The target was a ParE-like toxin domain-containing protein from Acidobacteriota.

Target sequence: MNRLRSFLTPGFRKLYGELPEHVQRQADEKYRLFRENPFHPPLEFQTKGKVWTVAIGRSYRAIARRIDDELHWVWTGSHEAYNSILKRFK

Starting nanobody (VHH) sequence: QVQLVESGGGLVQAGGSLRLSCAASGRTGSIALQGWFRQAPGKEREFVAVVFVDHGMIDYAHSVKGRFTISRDNAKNTVYLQMNSLKPEDTAVYYCAVKPSDKSPKGPVYWGQGTQVTVSS

Co-folded model of the target and the binder:
Amino acid sequence: MNRLRSFLTPGFRKLYGELPEHVQRQADEKYRLFRENPFHPPLEFQTKGKVWTVAIGRSYRAIARRIDDELHWVWTGSHEAYNSILKRFK
Amino acid sequence: QVQLVESGGGLVQAGGSLRLSCAASGRTGSIALQGWFRQAPGKEREFVAVVFVDHGMIDYAHSVKGRFTISRDNAKNTVYLQMNSLKPEDTAVYYCAVKPSDKSPKGPVYWGQGTQVTVSS
Repeated sequence: MNRLRSFLTPGFRKLYGELPEHVQRQADEKYRLFRENPFHPPLEFQTKGKVWTVAIGRSYRAIARRIDDELHWVWTGSHEAYNSILKRFK
Repeated sequence: QVQLVESGGGLVQAGGSLRLSCAASGRTGSIALQGWFRQAPGKEREFVAVVFVDHGMIDYAHSVKGRFTISRDNAKNTVYLQMNSLKPEDTAVYYCAVKPSDKSPKGPVYWGQGTQVTVSS
């Protein structure tokens, strides 16, 4: 089994910068929690086909894809946008 | 709905090894995470190791890196924790945990009843 390695893509960094400041702080906290214990209930961690998703507060989510032995965070945005964009990654 | 059965605990001397197993059964559905936690007397339950089931990736708490190895038998929905170079501070009840992937993101984590590991100096 391969050790988890995690990277933020340029696309993710751009979308993160467009989040409200308080949501950026929530995203930072969620990344720390994910690294400590992916079972944390506030993460609402899920796998959907080839992607991984976590919650950021009540209204936002983040999406990661596995590329080789690495986890690449590729998208973050509102929950409404998430339902639409998720179909593109399946 | 999900039944978790841990085994393999016991008493060992410091420097020794144990191998824990956890079989998940019942209405398991798709499993997203399966892993191990531990709780020493007077302490909070702490994360030990996890398998991200769909992708086969793993992670560990810093305190056990290099000493513990987690693995999974996908056909049996069973995870193993090989614990080497055990220290007295590893003494705890070890719990198996499962988070399903085919339910609501807010769905529960299921826990086993635990297996005692005691490391004597």

All structures and effects on binding described here were predicted by computation, not measured.

## Candidate 1: G35N+P105L

The first candidate changed two binder residues: Gly35 in CDR1, which grazed target Phe39, and Pro105 in CDR3, which rested against target Glu44 and Gln46. The pair was computed to be unfavorable, and the starting design remained the incumbent. No reliable binding arrangement emerged, and neither substitution could be blamed individually.

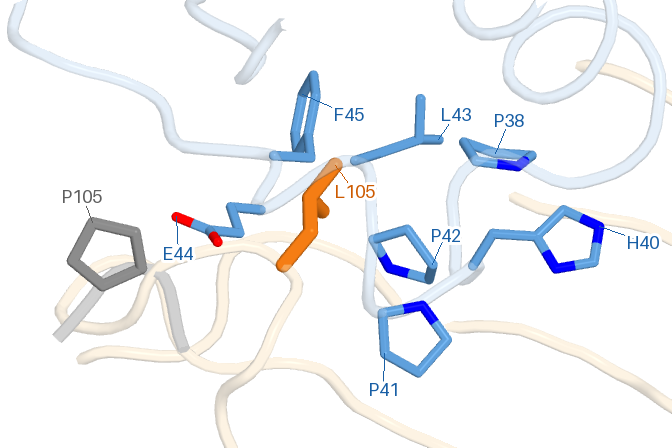
P105L overlaid on the earlier pose near target Pro38, Glu44 and Phe45, with the old side chain gray, the new one orange and target residues blue. The close-ups each come from a single predicted structure, whose polar contacts are dashed; only those that persist from model to model count as bonds in the text.

## Candidate 2: P105G

P105G removed the proline ring that lay against target Glu44 and Gln46. This was computed to be favorable, and the candidate became the incumbent. Gly105 only brushed target Glu44, Phe45 and Gln46, while binder Asp54 gained packing against target Thr47. Since local contact diminished, the benefit may have come from a freer CDR3 backbone.

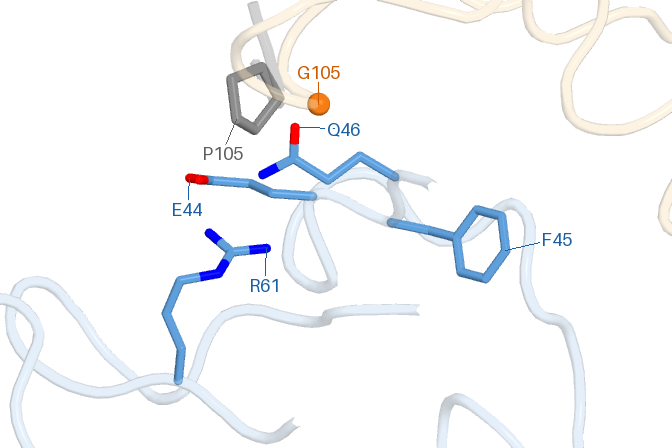
P105G beside target Glu44, Phe45, Gln46 and Arg61.

## Candidate 3: Q34M

Binder Gln34 in CDR1, in marginal contact with target Phe39, became methionine, similar in length but nonpolar. The substitution was computed to be unfavorable and was dropped. The nanobody could not be placed with confidence, leaving no contacts to explain the result.

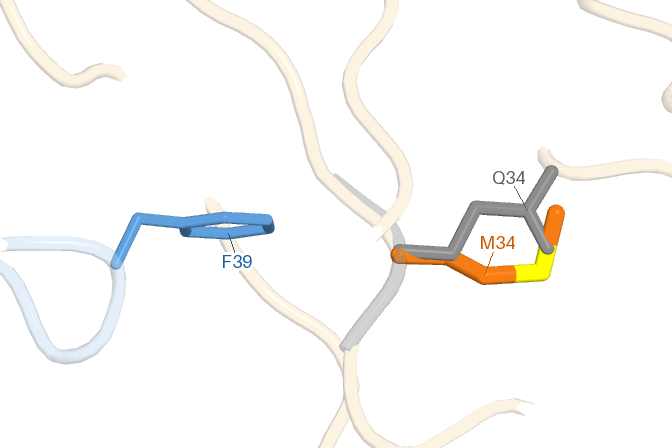
Q34M beside target Phe39.

## Candidate 4: G105D

Aspartate replaced binder Gly105, which skimmed target Glu44, Phe45 and Gln46. The computed effect was strongly unfavorable, with no dependable pose. A carboxylate near Glu44 might have been repelled, or the side chain might have disturbed the loop's shape.

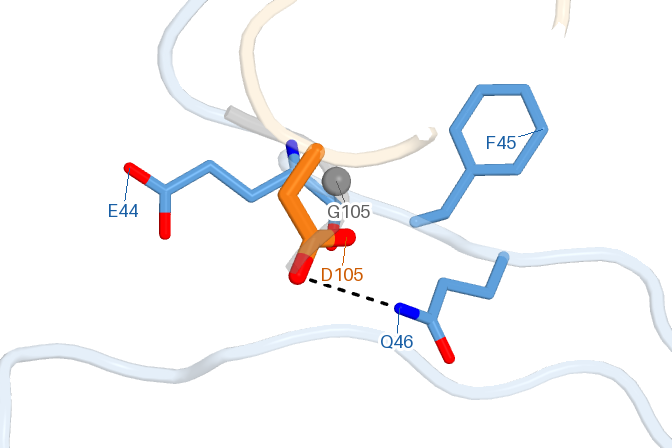
G105D with target Glu44, Phe45 and Gln46.

## Candidate 5: D102I

In the binder's CDR3, Asp102 made only glancing contact with target Gln46. Exchanging it for isoleucine was computed to be highly unfavorable, and the binding geometry became uncertain. With so little direct contact to lose, the aspartate may have mattered for the loop's own conformation.

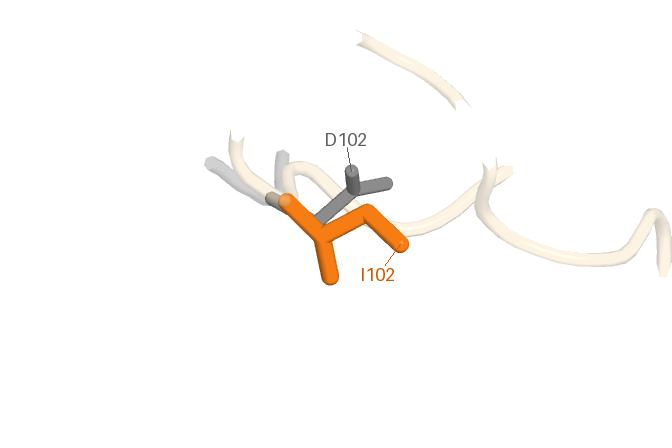
D102I, with no target residue near enough to draw.

## Candidate 6: S104H

Binder Ser104, lightly touching target Glu44 and Gln46, gave way to histidine. This candidate was computed to be far less favorable than the incumbent. It yielded no convincing complex, perhaps because the rigid imidazole ring fitted poorly in this stretch of CDR3.

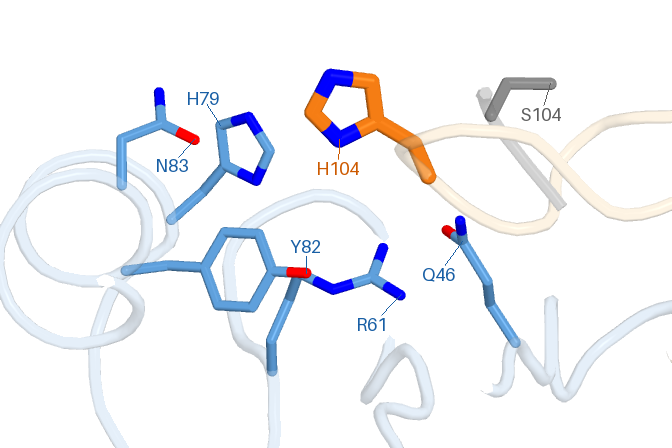
S104H with target Gln46, Arg61, His79, Tyr82 and Asn83.

## Candidate 7: D102L

Leucine took the place of binder Asp102, at the fringe of target Gln46. The change was computed to be strongly unfavorable and left the pose unresolved. Leucine lacks isoleucine's branch next to the backbone, so their shared outcome suggested that the trouble lay in trading a small, charged group for a hydrophobic one.

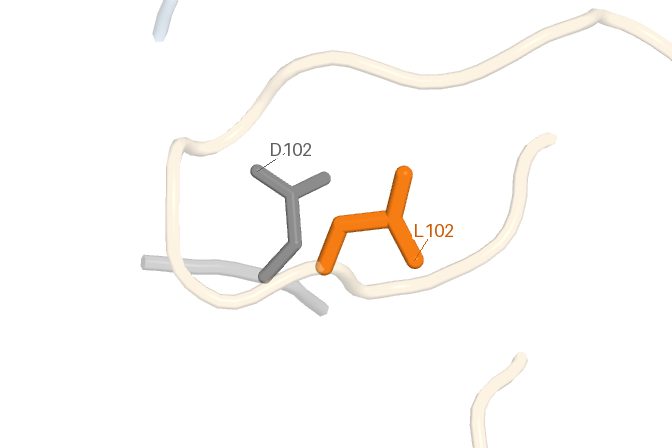
D102L, with no target residue within drawing range.

## Candidate 8: S104E

S104E put glutamate where binder Ser104 grazed target Glu44 and Gln46. It was computed to be roughly neutral, so the incumbent kept serine. Glu104 formed a hydrogen bond through its backbone to target Arg61, showing that an added bond need not bring a predicted gain. Its flexible side chain may have been easier to accommodate than histidine's ring.

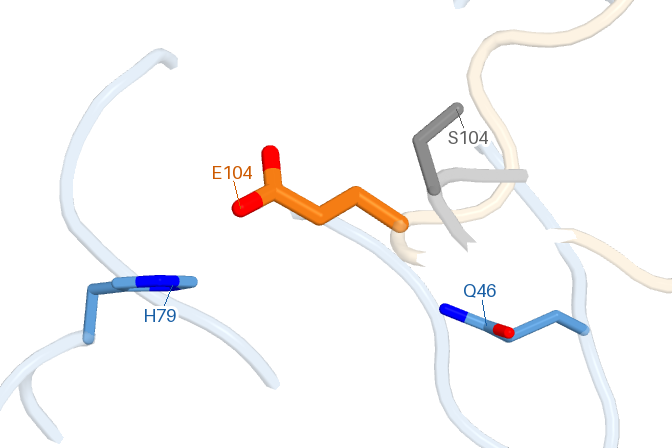
S104E near target Gln46 and His79.

## Candidate 9: G105S

Binder Gly105, loosely adjoining target Glu44, Phe45 and Gln46, was changed to serine. This was computed to be very unfavorable, and no trustworthy pose was found. Serine is uncharged, so repulsion alone could not explain this position. The loop may have needed a turn that glycine, and less successfully proline, could support.

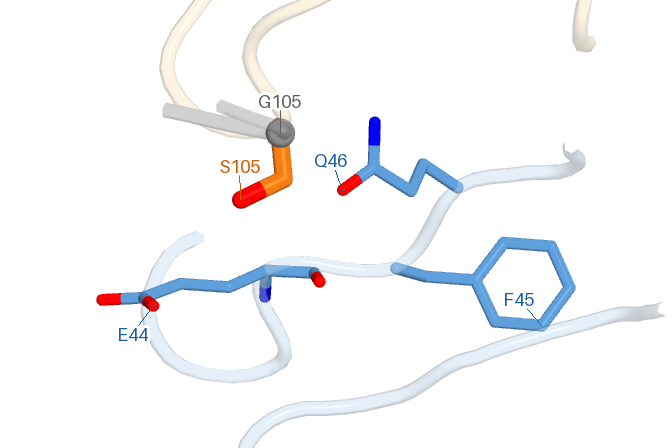
G105S next to target Glu44, Phe45 and Gln46.

## Candidate 10: I58Y

Tyrosine replaced Ile58 in CDR2, which packed against target Met1 and Arg3 and shared backbone hydrogen bonds with target Asn2 and Leu4. Computed to be favorable, I58Y joined P105G in the incumbent.

Tyr58 kept the backbone bonds and the packing against Met1, while binder Lys65 now lay against Arg3. Binder Ala32 and Lys99 regained packing on target Phe45, and binder Asp54 lost its packing on target Thr47. The broad aromatic ring probably suited Met1's flexible, nonpolar side chain, although the shifts elsewhere may have contributed.

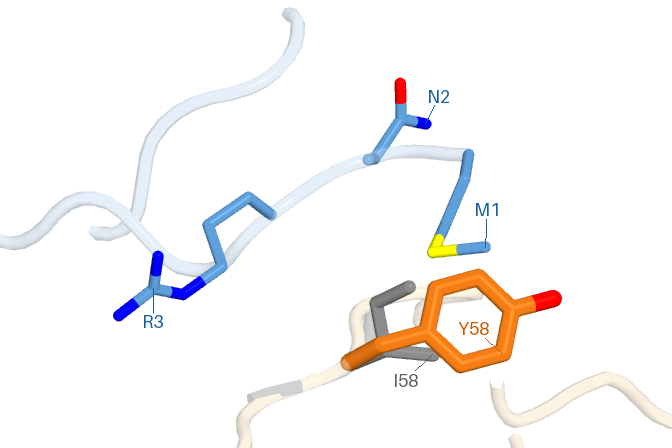
I58Y alongside target Met1, Asn2 and Arg3.

## Candidate 11: Y58T

Binder Tyr58, lying against target Met1 and backbone-paired with target Asn2 and Leu4, was shortened to threonine. The computed result was unfavorable, and tyrosine stayed. Thr58 preserved the pairing and added a hydrogen bond to the Asn2 backbone, and binder Asp54 again packed against target Thr47. However, the Met1 packing that both isoleucine and tyrosine supplied was gone, suggesting that nonpolar coverage was worth more here than another polar bond.

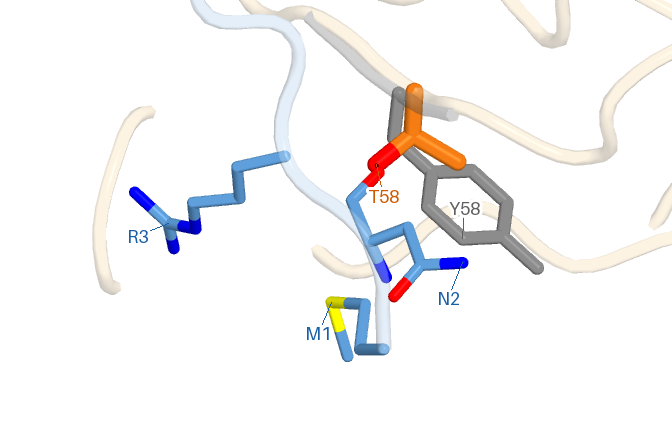
Y58T alongside target Met1, Asn2 and Arg3.

## Candidate 12: A32K+F52I

Lysine replaced binder Ala32, which touched target Phe45, and isoleucine replaced binder Phe52, which nestled among target Leu4, Phe34, Pro38, Phe45 and Trp52. Together they were computed to be strongly unfavorable, with no credible pose. Either removing an aromatic ring from this hydrophobic cluster or placing a charge beside it could have been responsible.

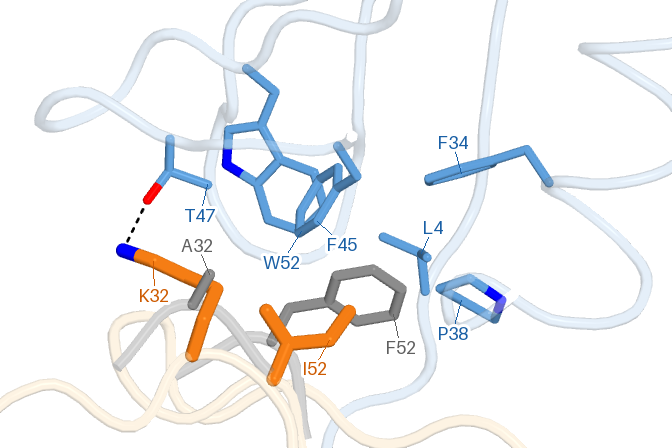
A32K+F52I among target Leu4, Phe34, Pro38, Phe45, Thr47 and Trp52.

## Candidate 13: G35L+H55R

Binder Gly35, just reaching target Phe39, became leucine, and His55 in CDR2 became arginine. The histidine had packed against target Thr47, Lys50, Trp52 and Arg66, hydrogen bonding to Trp52 and, through its backbone, to Arg66. The combination was computed to be highly unfavorable and gave no settled complex. Arginine may have been repelled by Lys50 and Arg66, or leucine may have lacked room.

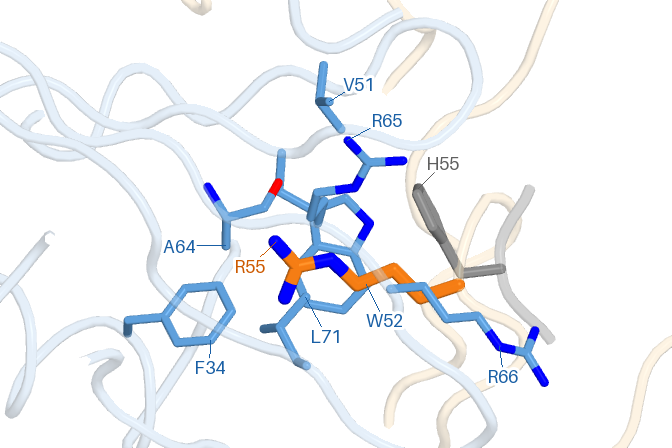
H55R overlaid on the earlier pose near target Val51, Trp52, Arg66 and Leu71.

## Candidate 14: H55L+G105D

This candidate put leucine at binder His55, which bonded to target Trp52 and Arg66, and aspartate at binder Gly105, which skirted target Glu44, Phe45 and Gln46. It was computed to be far less favorable than the incumbent, and its placement was uncertain. G105D alone had already carried a large penalty, so little could be learned about H55L.

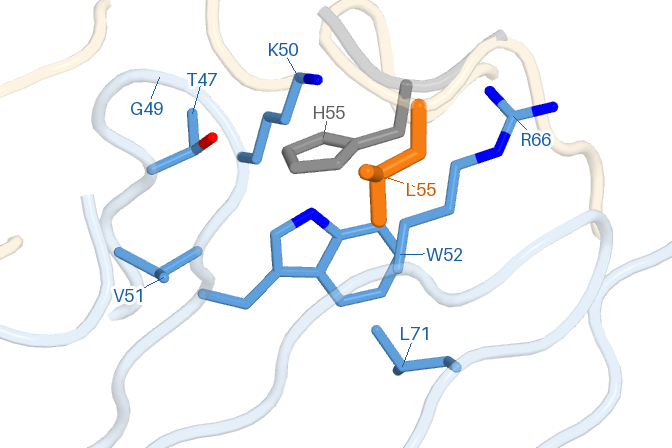
H55L overlaid on the earlier pose near target Thr47, Lys50, Trp52 and Arg66.

## Candidate 15: K106R

Lys106 in CDR3, which leaned on target Glu44, was exchanged for arginine. The effect was computed to be about neutral, and lysine was retained. Arg106 kept the packing and added a salt bridge to Glu44. The cost of stripping water from the paired charges may have offset their attraction.

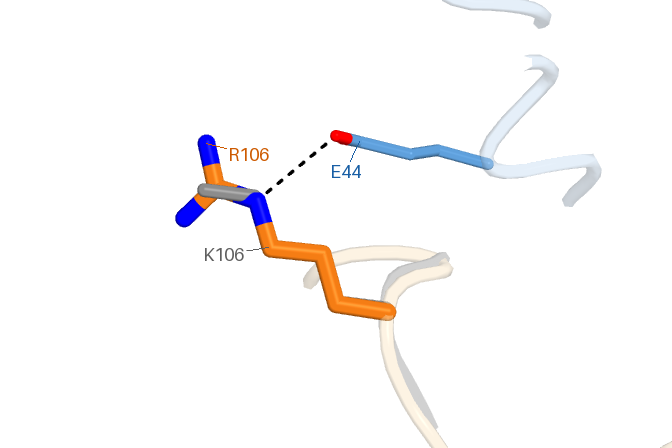
K106R beside target Glu44.

## Candidate 16: Q34M+D54L

Methionine replaced binder Gln34, in faint contact with target Phe39, while leucine replaced Asp54 in CDR2, which by then only brushed target Thr47. The pair was computed to be strongly favorable, and both substitutions entered the incumbent.

Met34 still scarcely reached Phe39, but Leu54 packed against target Thr47, Lys50, Val51 and Trp52. Binder His55 lost its hydrogen bond to Trp52. Valine, tryptophan and the hydrocarbon stem of lysine offer nonpolar surface that should suit leucine better than aspartate. Because Q34M alone had been unfavorable on an earlier incumbent, D54L was the likelier source of the gain, though it was never tried separately.

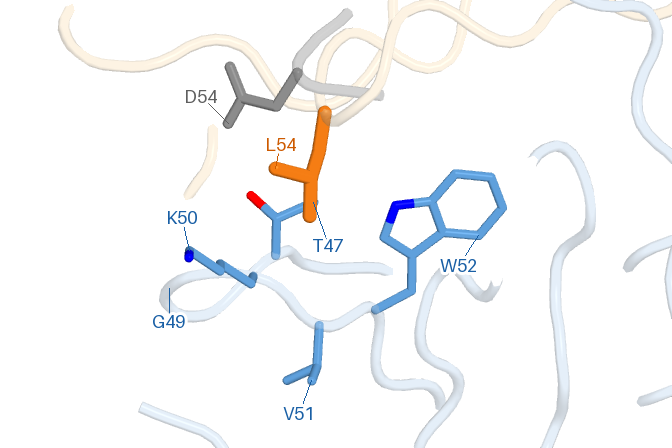
D54L with target Thr47, Gly49, Lys50, Val51 and Trp52.

## Candidate 17: G107T

Gly107 in CDR3, which had no consistent contact with the target, became threonine. This was computed to be very unfavorable. Thr107 made no lasting contact either, but binder Ser101 gained a hydrogen bond to the backbone of target Thr47, and binder His55 lost one to the backbone of target Lys50. The effect was presumably indirect, with the branched residue restricting the loop's shape.

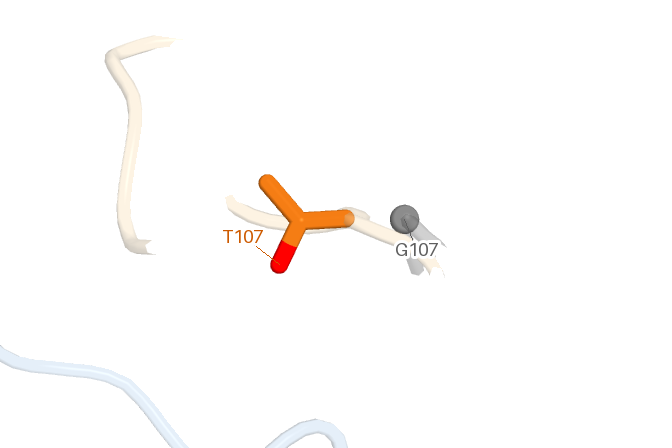
G107T, with no target residue close enough to show.

## Candidate 18: S104D

Aspartate was substituted for binder Ser104, then in light contact with target Glu44, Gln46 and Arg61. The change was computed to be unfavorable. Asp104 made the same faint contacts, while the backbone of binder Tyr60 gained a hydrogen bond to target Arg3, and binder Lys65 no longer sat close to that like-charged residue. These seemingly helpful shifts did not explain the outcome.

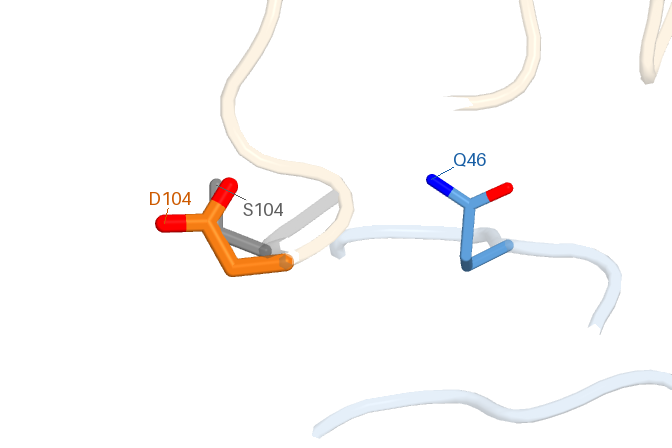
S104D near target Gln46.

## Candidate 19: L33M

Leu33 in CDR1, seated against target Pro38, Phe39 and Phe45, was replaced by methionine. The candidate was computed to be unfavorable, leaving the incumbent in place. Met33 reached the same residues, so leucine's branched, less flexible side chain may simply have fitted them more snugly.

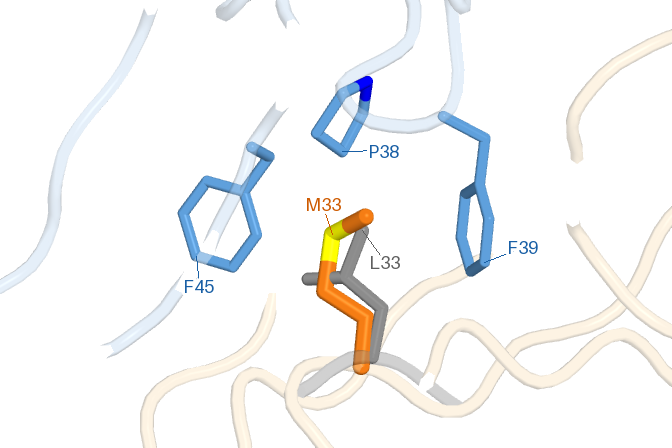
L33M against target Pro38, Phe39 and Phe45.

## The final design and what the target favored

The best design was candidate 16, carrying Q34M+D54L+I58Y+P105G. It was computed to be far more favorable than the start, and its interface was predicted with moderate confidence.

Final sequence: QVQLVESGGGLVQAGGSLRLSCAASGRTGSIALMGWFRQAPGKEREFVAVVFVLHGMYDYAHSVKGRFTISRDNAKNTVYLQMNSLKPEDTAVYYCAVKPSDKSGKGPVYWGQGTQVTVSS

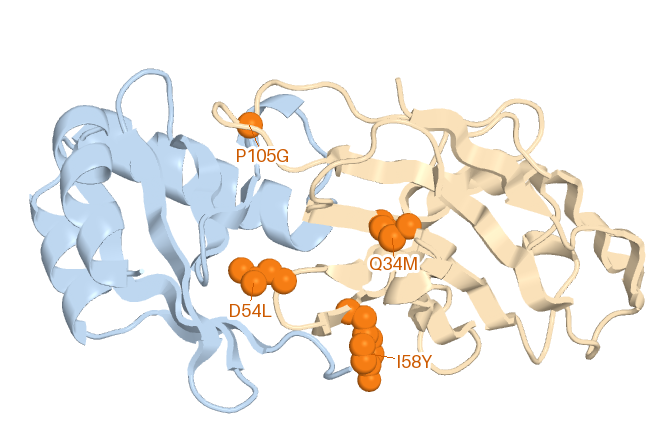
The whole final complex, with the target pale blue, the binder pale orange and side chains that differ from the start as orange spheres.

The predictions favored a hydrophobic center, with binder Leu33 and Phe52 covering the target surface around Pro38, Phe39, Phe45 and Trp52, flanked by binder Phe37, Phe47 and Val50. In CDR2, they favored a nonpolar side chain at position 54, as seen alongside Met34, and a large one such as tyrosine at position 58, covering target Met1 while pairing with the backbone of target Asn2 and Leu4. The best model also retained binder His55 against target Arg66, binder Met57 against target Leu4 and Trp52, and a salt bridge from binder Asp59 to target Arg3.

In CDR3, loop shape appeared to count for more than added contacts. The predictions favored glycine at positions 105 and 107, aspartate over hydrophobic residues at 102, and serine or glutamate over histidine or aspartate at 104. They also argued for caution with binder Phe52 and His55, though these were changed only in paired substitutions. Extra hydrogen bonds or salt bridges did not suffice for a predicted gain, and the models favored broader nonpolar packing by CDR2.